The target is Mini-ribonuclease 3 from Bacillota.

Target sequence: MTTHDIIHAAFPDAAPRDARQLPALTLAYIGDTVYDLYVRTYLLHTLSGNAHALHMAAAKRVCAAGQAAAYRRIEPLLSEEEQAAFRRGRNAHSGTVPKNAQLSDYRIATGVEALVGFLYWTGQDARLSELMQTALECGDNGEKA

Starting binder sequence: SRFERLERLYREAVAPMEAFARELAERYARTGDEQYFRAEMKASRLIEYGSSGFNDFYARYRAGELTEEDGDLLESSIEFARRYYDNLRAIF

Modelled complex:
């Protein structure tokens, strides 16, 4: 039983939806929450600190720059299907040429969240956990070590 | 006092993001463009993080547990909130 199946069981009257029919920004919508859950779980296992310290460490990882850095770590590992899911999210901001580095990071972060949402929605829990381990366990002291 | 100054600076740092979140919600309602829905969600996420962190700071202050390191961390949080707003605003 996948994580998605366990959660859906709380809402048995809700009709299932095919991930391929969900818009990329909808996948990023749920992917934002799933990514954040992994980050908070990781921090609770790896950091000692008060709530303020934990929230700030989480915020740094879930912001656009933090997610763009995580993408650079996982990019070489992605399958063709996973790359396609990422590109759907990255390209969801229609028609706008990036006018600054912040927009470039924001688009990459949207791609990451769409990928995470896709893996979650399709029940690929083991693969998602594998990628998130790589995304989060590298030197996260503000450096890309 | 340092605490009173930091509380004021925090409120000043968050207020623009709260206003921007409302503006993004209005843009979504008007256009149906999903990019504004997602941007509003990101703005709301920063507001949540800031509120939780600041509440912990205030509780520790009342308990007499506030250290200079706690103040330094809150100053860093205020600066991060300002940069986060500026970055998101530059996109939309």
């Amino acid at each position: 039983m996948t994580t998605h199946d366990i959660i859906h069981a709380a809402f048995p009257d809700a009709a299932p939806r095919d991930a391929r029919q969900l818009p990329a920004l909808t996948l990023a919508y749920i992917g934002d929450t799933v990514y954040d859950l992994y980050v908070r779980t990781y921090l609770l296992h790896t950091l000692s600190g008060n709530a303020h310290a934990l929230h700030m460490a989480a915020a740094k990882r879930v912001c656009a720059a933090g997610q763009a850095a995580a993408y650079r770590r996982i990019e070489p590992l992605l399958s063709e299907e996973e790359q396609a899911a990422f590109r759907r999210g990255r390209n969801a901001h229609s028609g706008t040429v990036p006018k600054n580095a912040q927009l470039s990071d924001y688009r990459i972060a949207t791609g990451v969240e769409a990928l995470v949402g896709f893996l979650y929605w399709t029940g690929q829990d083991a693969r998602l956990s594998e990628l998130m381990q790589t995304a989060l366990e590298c030197g996260d002291n503000g450096e890309k070590a | 006092s340092r605490f009173e100054r930091l509380e004021r600076l925090y409120r000043e740092a968050v207020a623009p993001m709260e206003a921007f979140a409302r503006e993004l919600a209005e843009r979504y309602a008007r256009t149906g463009d999903e990019q504004y829905f997602r941007a509003e969600m990101k703005a709301s996420r920063l507001i949540e993080y800031g509120s939780s962190g600041f509440n912990d700071f205030y509780a520790r202050y009342r308990a007499g547990e506030l250290t200079e390191e706690d103040g330094d961390l809150l100053e860093s949080s205020i600066e991060f909130a300002r940069r986060y707003y500026d970055n998101l605003r530059a996109i939309f």

All structures and effects on binding described here are computed predictions, not measurements.

## Variant 1: L73F

L73F, in the binder's third helix, gives a poorer predicted binder than the starting design. Leu73 rests against the target's His52 and Ala53, whereas with phenylalanine the binder cannot be placed reliably on the target. The rigid ring may be too bulky for a space that suits leucine.

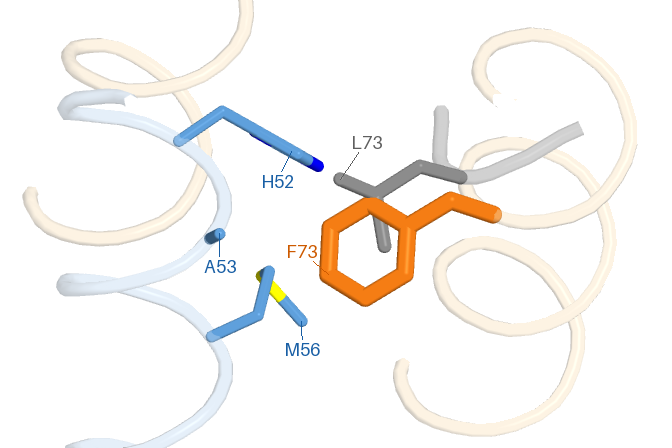
L73F beside target His52, Ala53 and Met56, with the old side chain in gray, the new one in orange and target residues in blue. Here and below, any dashes link polar atoms that lie close in one sampled model; the description keeps to bonds found in a majority of the models.

## Variant 2: L74P

One position along, L74P is expected to hurt. Leu74 only grazes the target's His52, yet the proline variant has no dependable binding position. Proline lacks the backbone hydrogen that a helix needs for hydrogen bonding, so it probably distorts the third helix.

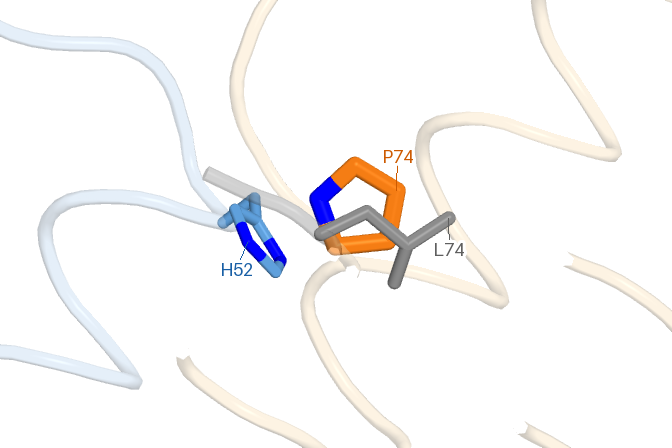
L74P, overlaid on the earlier design's pose, near target His52.

## Variant 3: L74M

At the same position, L74M makes a far better predicted binder. Methionine settles against the target's His52, which leucine hardly reaches, plausibly because a longer, unbranched chain can adapt to the ring. Elsewhere, binder Asp56 also comes to rest on His52, and binder Lys42 and Tyr49 gain hydrogen bonds to the target's Val62 backbone and Arg40, respectively. L74M is carried forward in the best design so far.

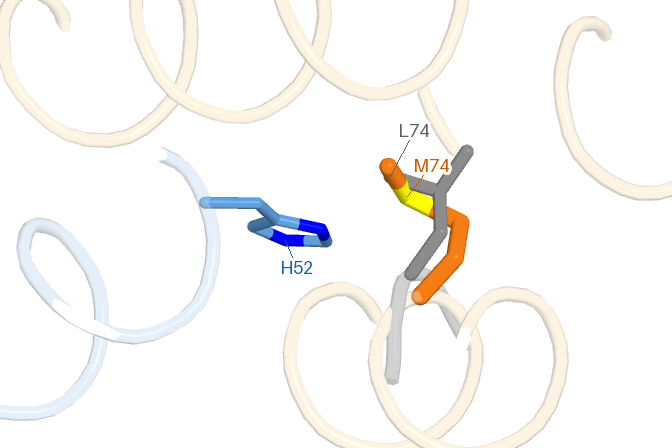
L74M next to target His52.

## Variant 4: A39Q

A39Q, in the second helix, is expected to hurt badly compared with the best design so far. Ala39 makes only glancing contact with the target's Tyr106, and glutamine leaves the arrangement of the complex uncertain. A light contact need not mean there is room for a larger side chain.

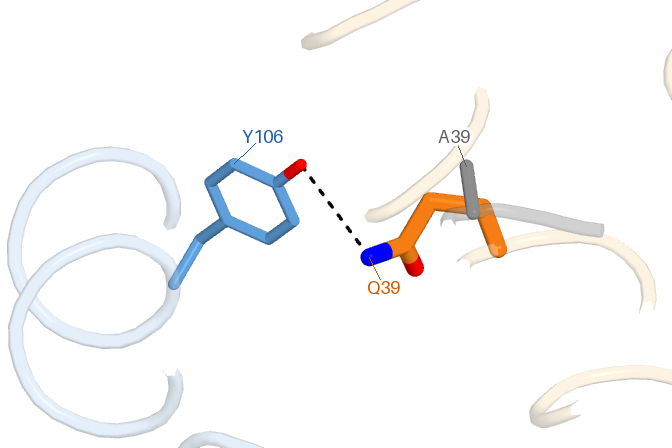
A39Q next to target Tyr106.

## Variant 5: Q35M

With Q35M, a turn earlier in that helix, the design is a much poorer predicted binder. Gln35 lies against the target's His93, while methionine turns to its Leu103 and Tyr106. Hydrogen bonds appear from binder Asp33 to target Thr96 and from the binder's Ala39 backbone to Tyr106, but one from binder Asn87 to the target's Ala145 backbone disappears. The new contacts apparently do not make up for the old arrangement.

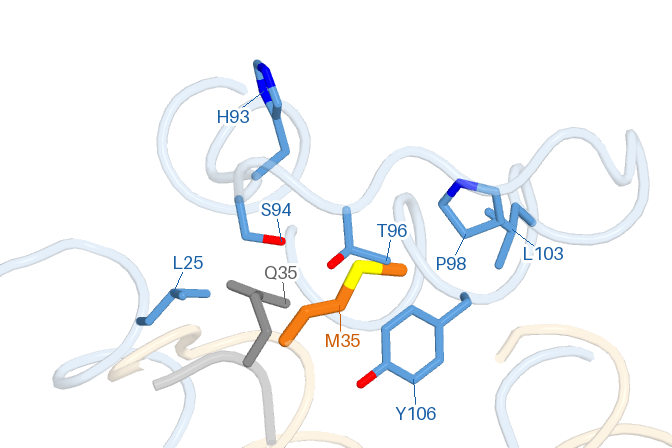
Q35M among target residues including His93, Thr96, Leu103 and Tyr106.

## Variant 6: R38E

Reversing a charge in the second helix with R38E is expected to hurt greatly. Arg38 forms a salt bridge with the target's Glu113 and both touches and hydrogen-bonds to its Thr110. With glutamate, no trustworthy placement emerges, likely because attraction to Glu113 gives way to repulsion.

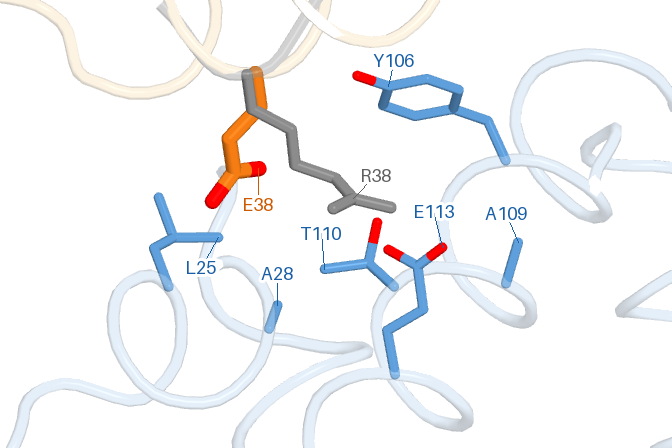
R38E, overlaid on the earlier design's pose, with target residues including Thr110 and Glu113.

## Variant 7: D56Q

D56Q, farther along the second helix, yields a poorer predicted binder. Asp56 sits against the target's Ala51 and His52 and hydrogen-bonds to the His52 backbone. Glutamine keeps only the Ala51 contact, and binder Arg60 loses hold of target Asn50. A short, negatively charged side chain may be the better fit for the backbone at the start of this target helix.

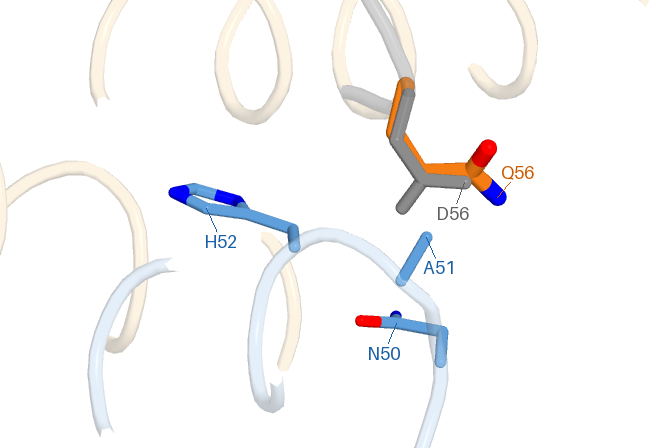
D56Q beside target Asn50, Ala51 and His52.

## Variant 8: S76H

In the third helix, S76H leaves predicted binding about the same. Ser76 scarcely reaches the target's Met56 and Lys60, whereas histidine contacts both and hydrogen-bonds to Lys60. The new polar contact may do little more than replace interactions with water. Serine stays.

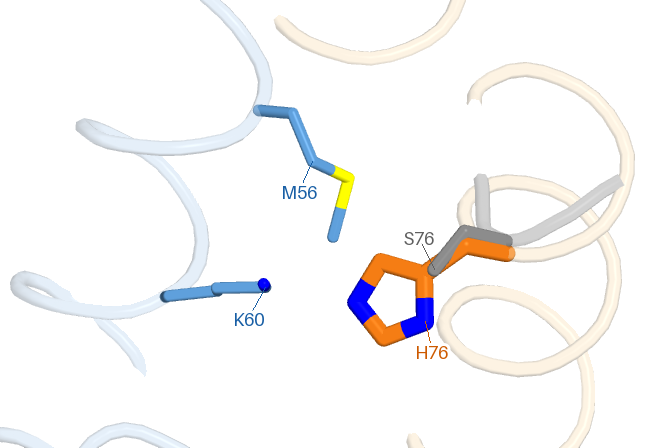
S76H with target Met56 and Lys60.

## Variant 9: A90L

A90L, near the end of the third helix, produces a far poorer predicted binder. Ala90 just brushes Asn100 in a target loop, and the leucine variant finds no convincing position on the target. A branched, greasy side chain could crowd this polar surface.

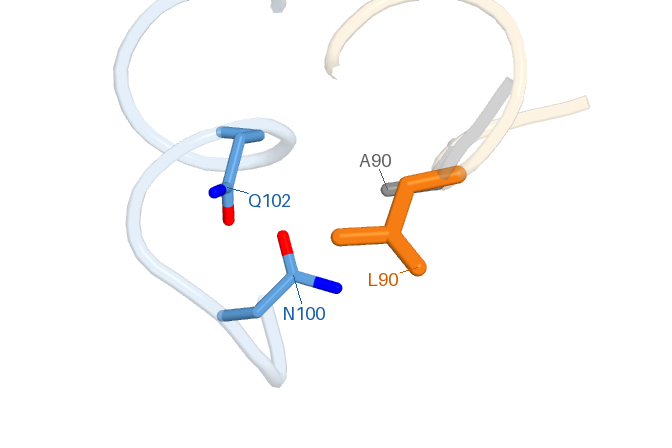
A90L, overlaid on the earlier design's pose, near target Asn100 and Gln102.

## Variant 10: D56L

The change D56L is expected to hurt. Leucine touches the target's Asn50 and His52 but gives up the Ala51 contact and the hydrogen bond to the His52 backbone. Losses elsewhere include the salt bridge from binder Arg45 to target Asp36 and the contact of binder Arg60 with Asn50. Both replacements for Asp56 forfeit its bond to the backbone, which suggests that this bond matters.

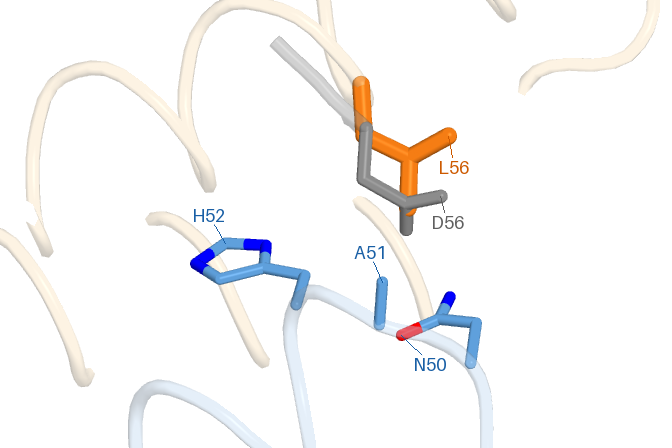
D56L beside target Asn50, Ala51 and His52.

## Variant 11: L73A

Shortening a side chain with L73A gives a much poorer predicted binder. In the best design so far, Leu73 nestles among the target's His52, Ala53 and Met56; with alanine, the binder's placement is uncertain. Since phenylalanine also fares worse, this site seems to favor a nonpolar side chain of intermediate size.

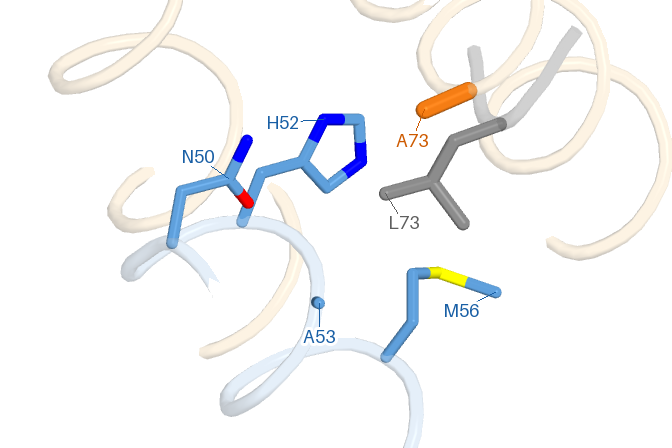
L73A with target Asn50, His52, Ala53 and Met56.

## Variant 12: L88F

L88F, late in the third helix, is expected neither to help nor to hurt appreciably. Phenylalanine leans on the target's Tyr106, which Leu88 now only skims. Binder Tyr49 gains contact with target Asp36, while binder Arg45 comes near the like-charged target Arg40. The extra contact brings no clear benefit, and leucine is retained.

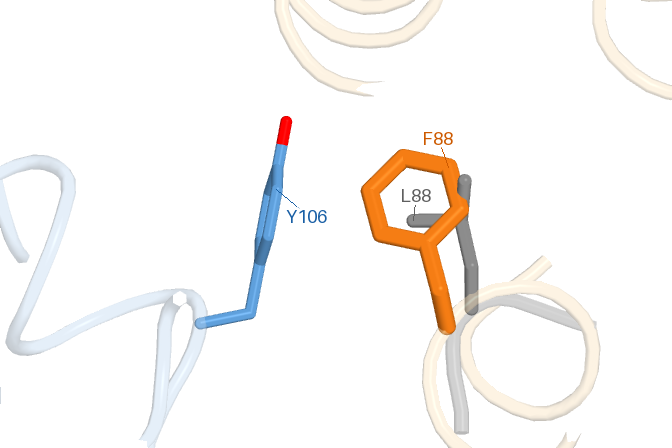
L88F next to target Tyr106.

## Variant 13: R45M

In the middle of the second helix, R45M is expected to hurt severely. Arg45 forms salt bridges with both Asp32 and Asp36 of the target, and the methionine variant cannot be positioned with confidence. Methionine offers length but no charge, so the pairing with this acidic patch is probably what counts.

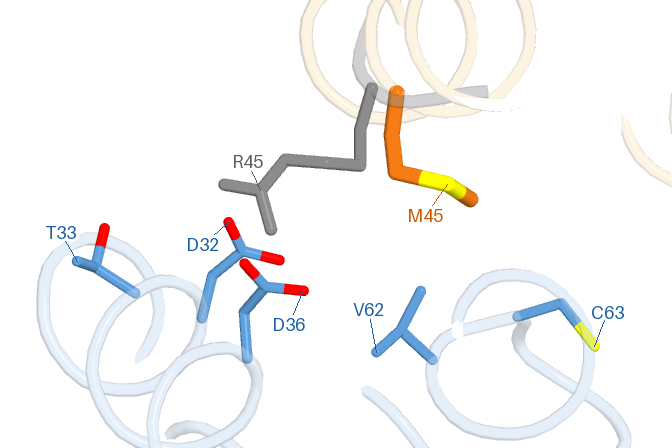
R45M, overlaid on the earlier design's pose, with target residues including Asp32 and Asp36.

## Variant 14: F57H

F57H, in the second helix, is a poorer predicted binder. Phe57 has only marginal contact with the target's His52. Histidine presses against that residue and hydrogen-bonds to it, and binder Phe54 reaches it too. However, binder Asp56 and Arg45 fit less closely against target His52 and Asp36, respectively, and binder Lys42 loses its bond to the target's Val62 backbone. The added hydrogen bond may come at the expense of the surrounding fit.

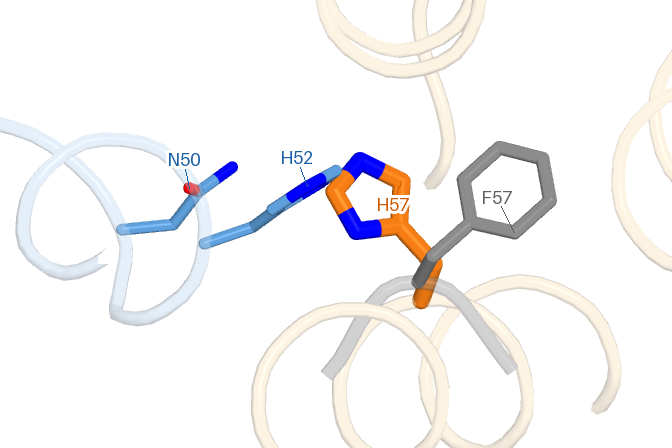
F57H near target Asn50 and His52.

## Variant 15: L46M

L46M, also in the second helix, is expected to help. Leu46 has no consistent contact with the target, but methionine reaches its Ala59, Val62 and Cys63. Covering this largely nonpolar patch with a flexible chain appears to outweigh the loss of the hydrogen bond from binder Lys42 to the Val62 backbone. L46M joins L74M in the best design so far.

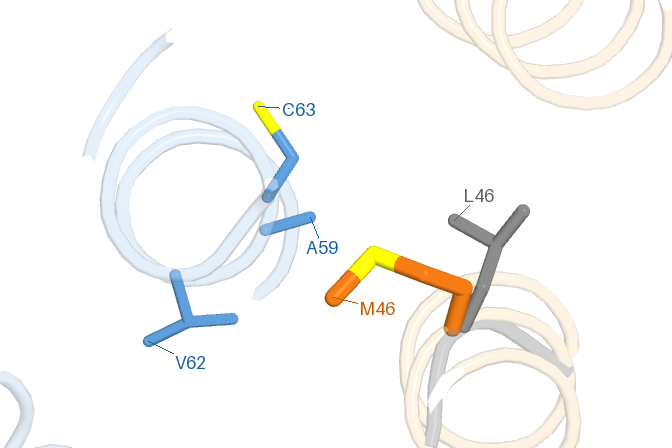
L46M with target Ala59, Val62 and Cys63.

## Variant 16: R38P

Introducing R38P makes a far poorer predicted binder. Proline touches the target's Leu25 but abandons arginine's links to its Thr110 and Glu113, and binder Ala90 loses contact with target Gln102. New hydrogen bonds from binder Ala39 and Lys42 do not compensate. Proline may strain the helix, but the similar result with glutamate points to a need for arginine's charge and reach.

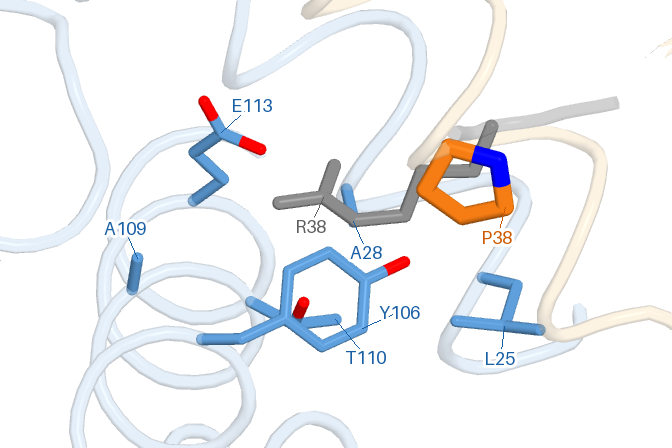
R38P among target residues including Leu25, Thr110 and Glu113.

## Variant 17: R60M

Predicted binding is essentially unchanged by R60M, late in the second helix. Arg60 lies along the target's Asn50, which methionine hardly touches, so this contact seems to contribute little. The change is not kept.

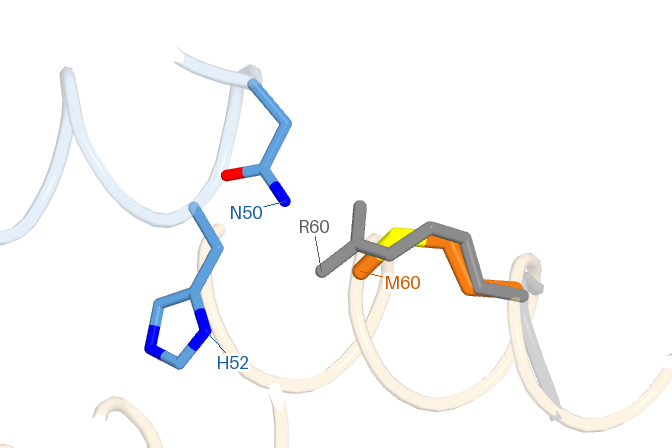
R60M near target Asn50 and His52.

## Variant 18: A39E

A39E is expected to hurt a great deal. Glutamate turns alanine's faint touch on the target's Tyr106 into a close contact with a hydrogen bond, while binder Met41 loses contact with target Asp32. These contacts alone do not explain so large a drop. Neutral glutamine also does much worse here, making size a likelier cause than charge.

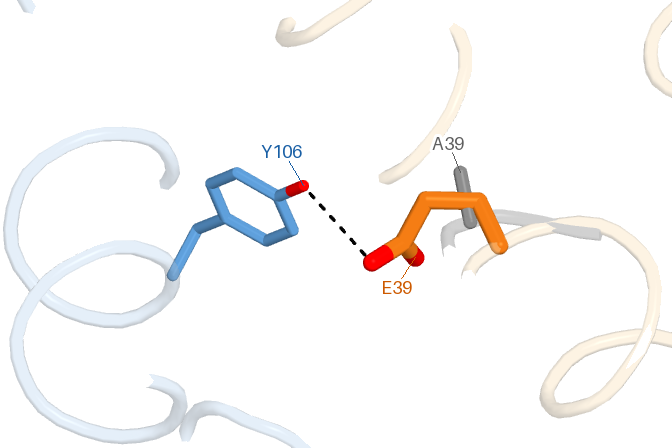
A39E next to target Tyr106.

## Variant 19: G53Q

G53Q, in the second helix, results in a much poorer predicted binder. Gly53 lightly meets the target's His52 and His55, and with glutamine there is no reliable model of the complex. Having no side chain may be what lets the helix pass close to these rings.

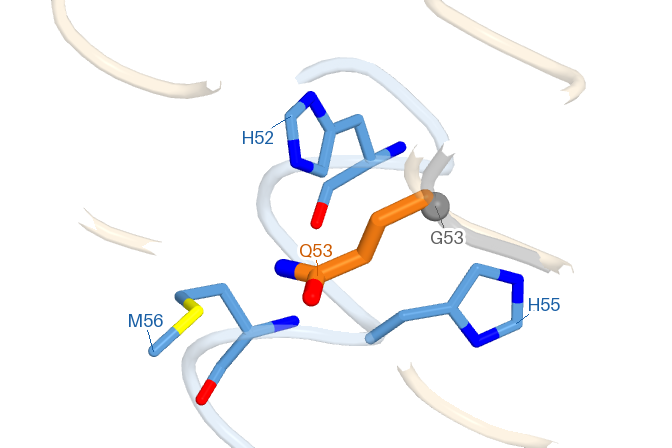
G53Q, overlaid on the earlier design's pose, with target His52, His55 and Met56.

## The resulting design

The best design overall carries L46M/L74M and is a far better predicted binder than the starting design, with a confidently modelled interface.

Its sequence: SRFERLERLYREAVAPMEAFARELAERYARTGDEQYFRAEMKASRMIEYGSSGFNDFYARYRAGELTEEDGDLMESSIEFARRYYDNLRAIF

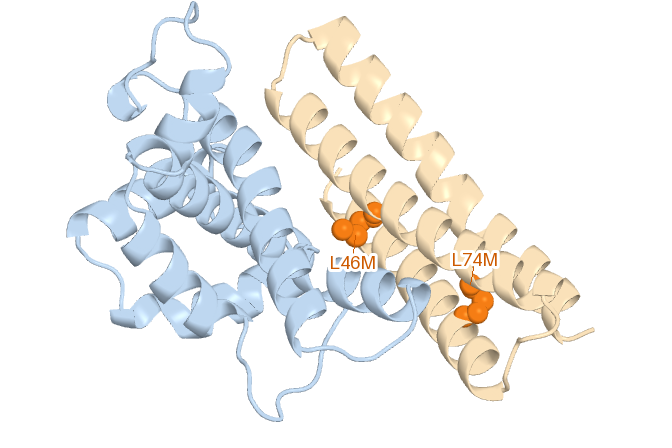
The whole final complex, with the target in pale blue, the binder in pale orange and the side chains changed by L46M/L74M as orange spheres.

The predictions favor positive side chains on the binder's second helix facing the target's acidic residues: Arg38 pairs with target Glu113, Lys42 with target Asp32 and Glu113, and Arg45 with target Asp32 and Asp36. Binder Tyr49 adds hydrogen bonds to target Asp36 and Arg40. Lys42 and Tyr49 are not varied, so their roles rest on modelled contacts alone.

Beside this charged center, flexible nonpolar side chains are favored: methionine at binder position 46 for the target's Ala59, Val62 and Cys63, and methionine at 74 for its His52. That histidine is also served by the binder's medium-sized Leu73 and by Asp56, which bonds to its backbone. Binder Gln35 is preferred over methionine near target His93, and binder positions 39, 53 and 90 appear best kept small.

The changes to avoid, by these predictions, are removing the charge at binder position 38 or 45, putting proline in the contacting helices, resizing Leu73 and enlarging those small residues. An extra hydrogen bond is not reason enough to accept a change, since those gained at binder positions 39, 57 and 76 bring no improvement in predicted binding.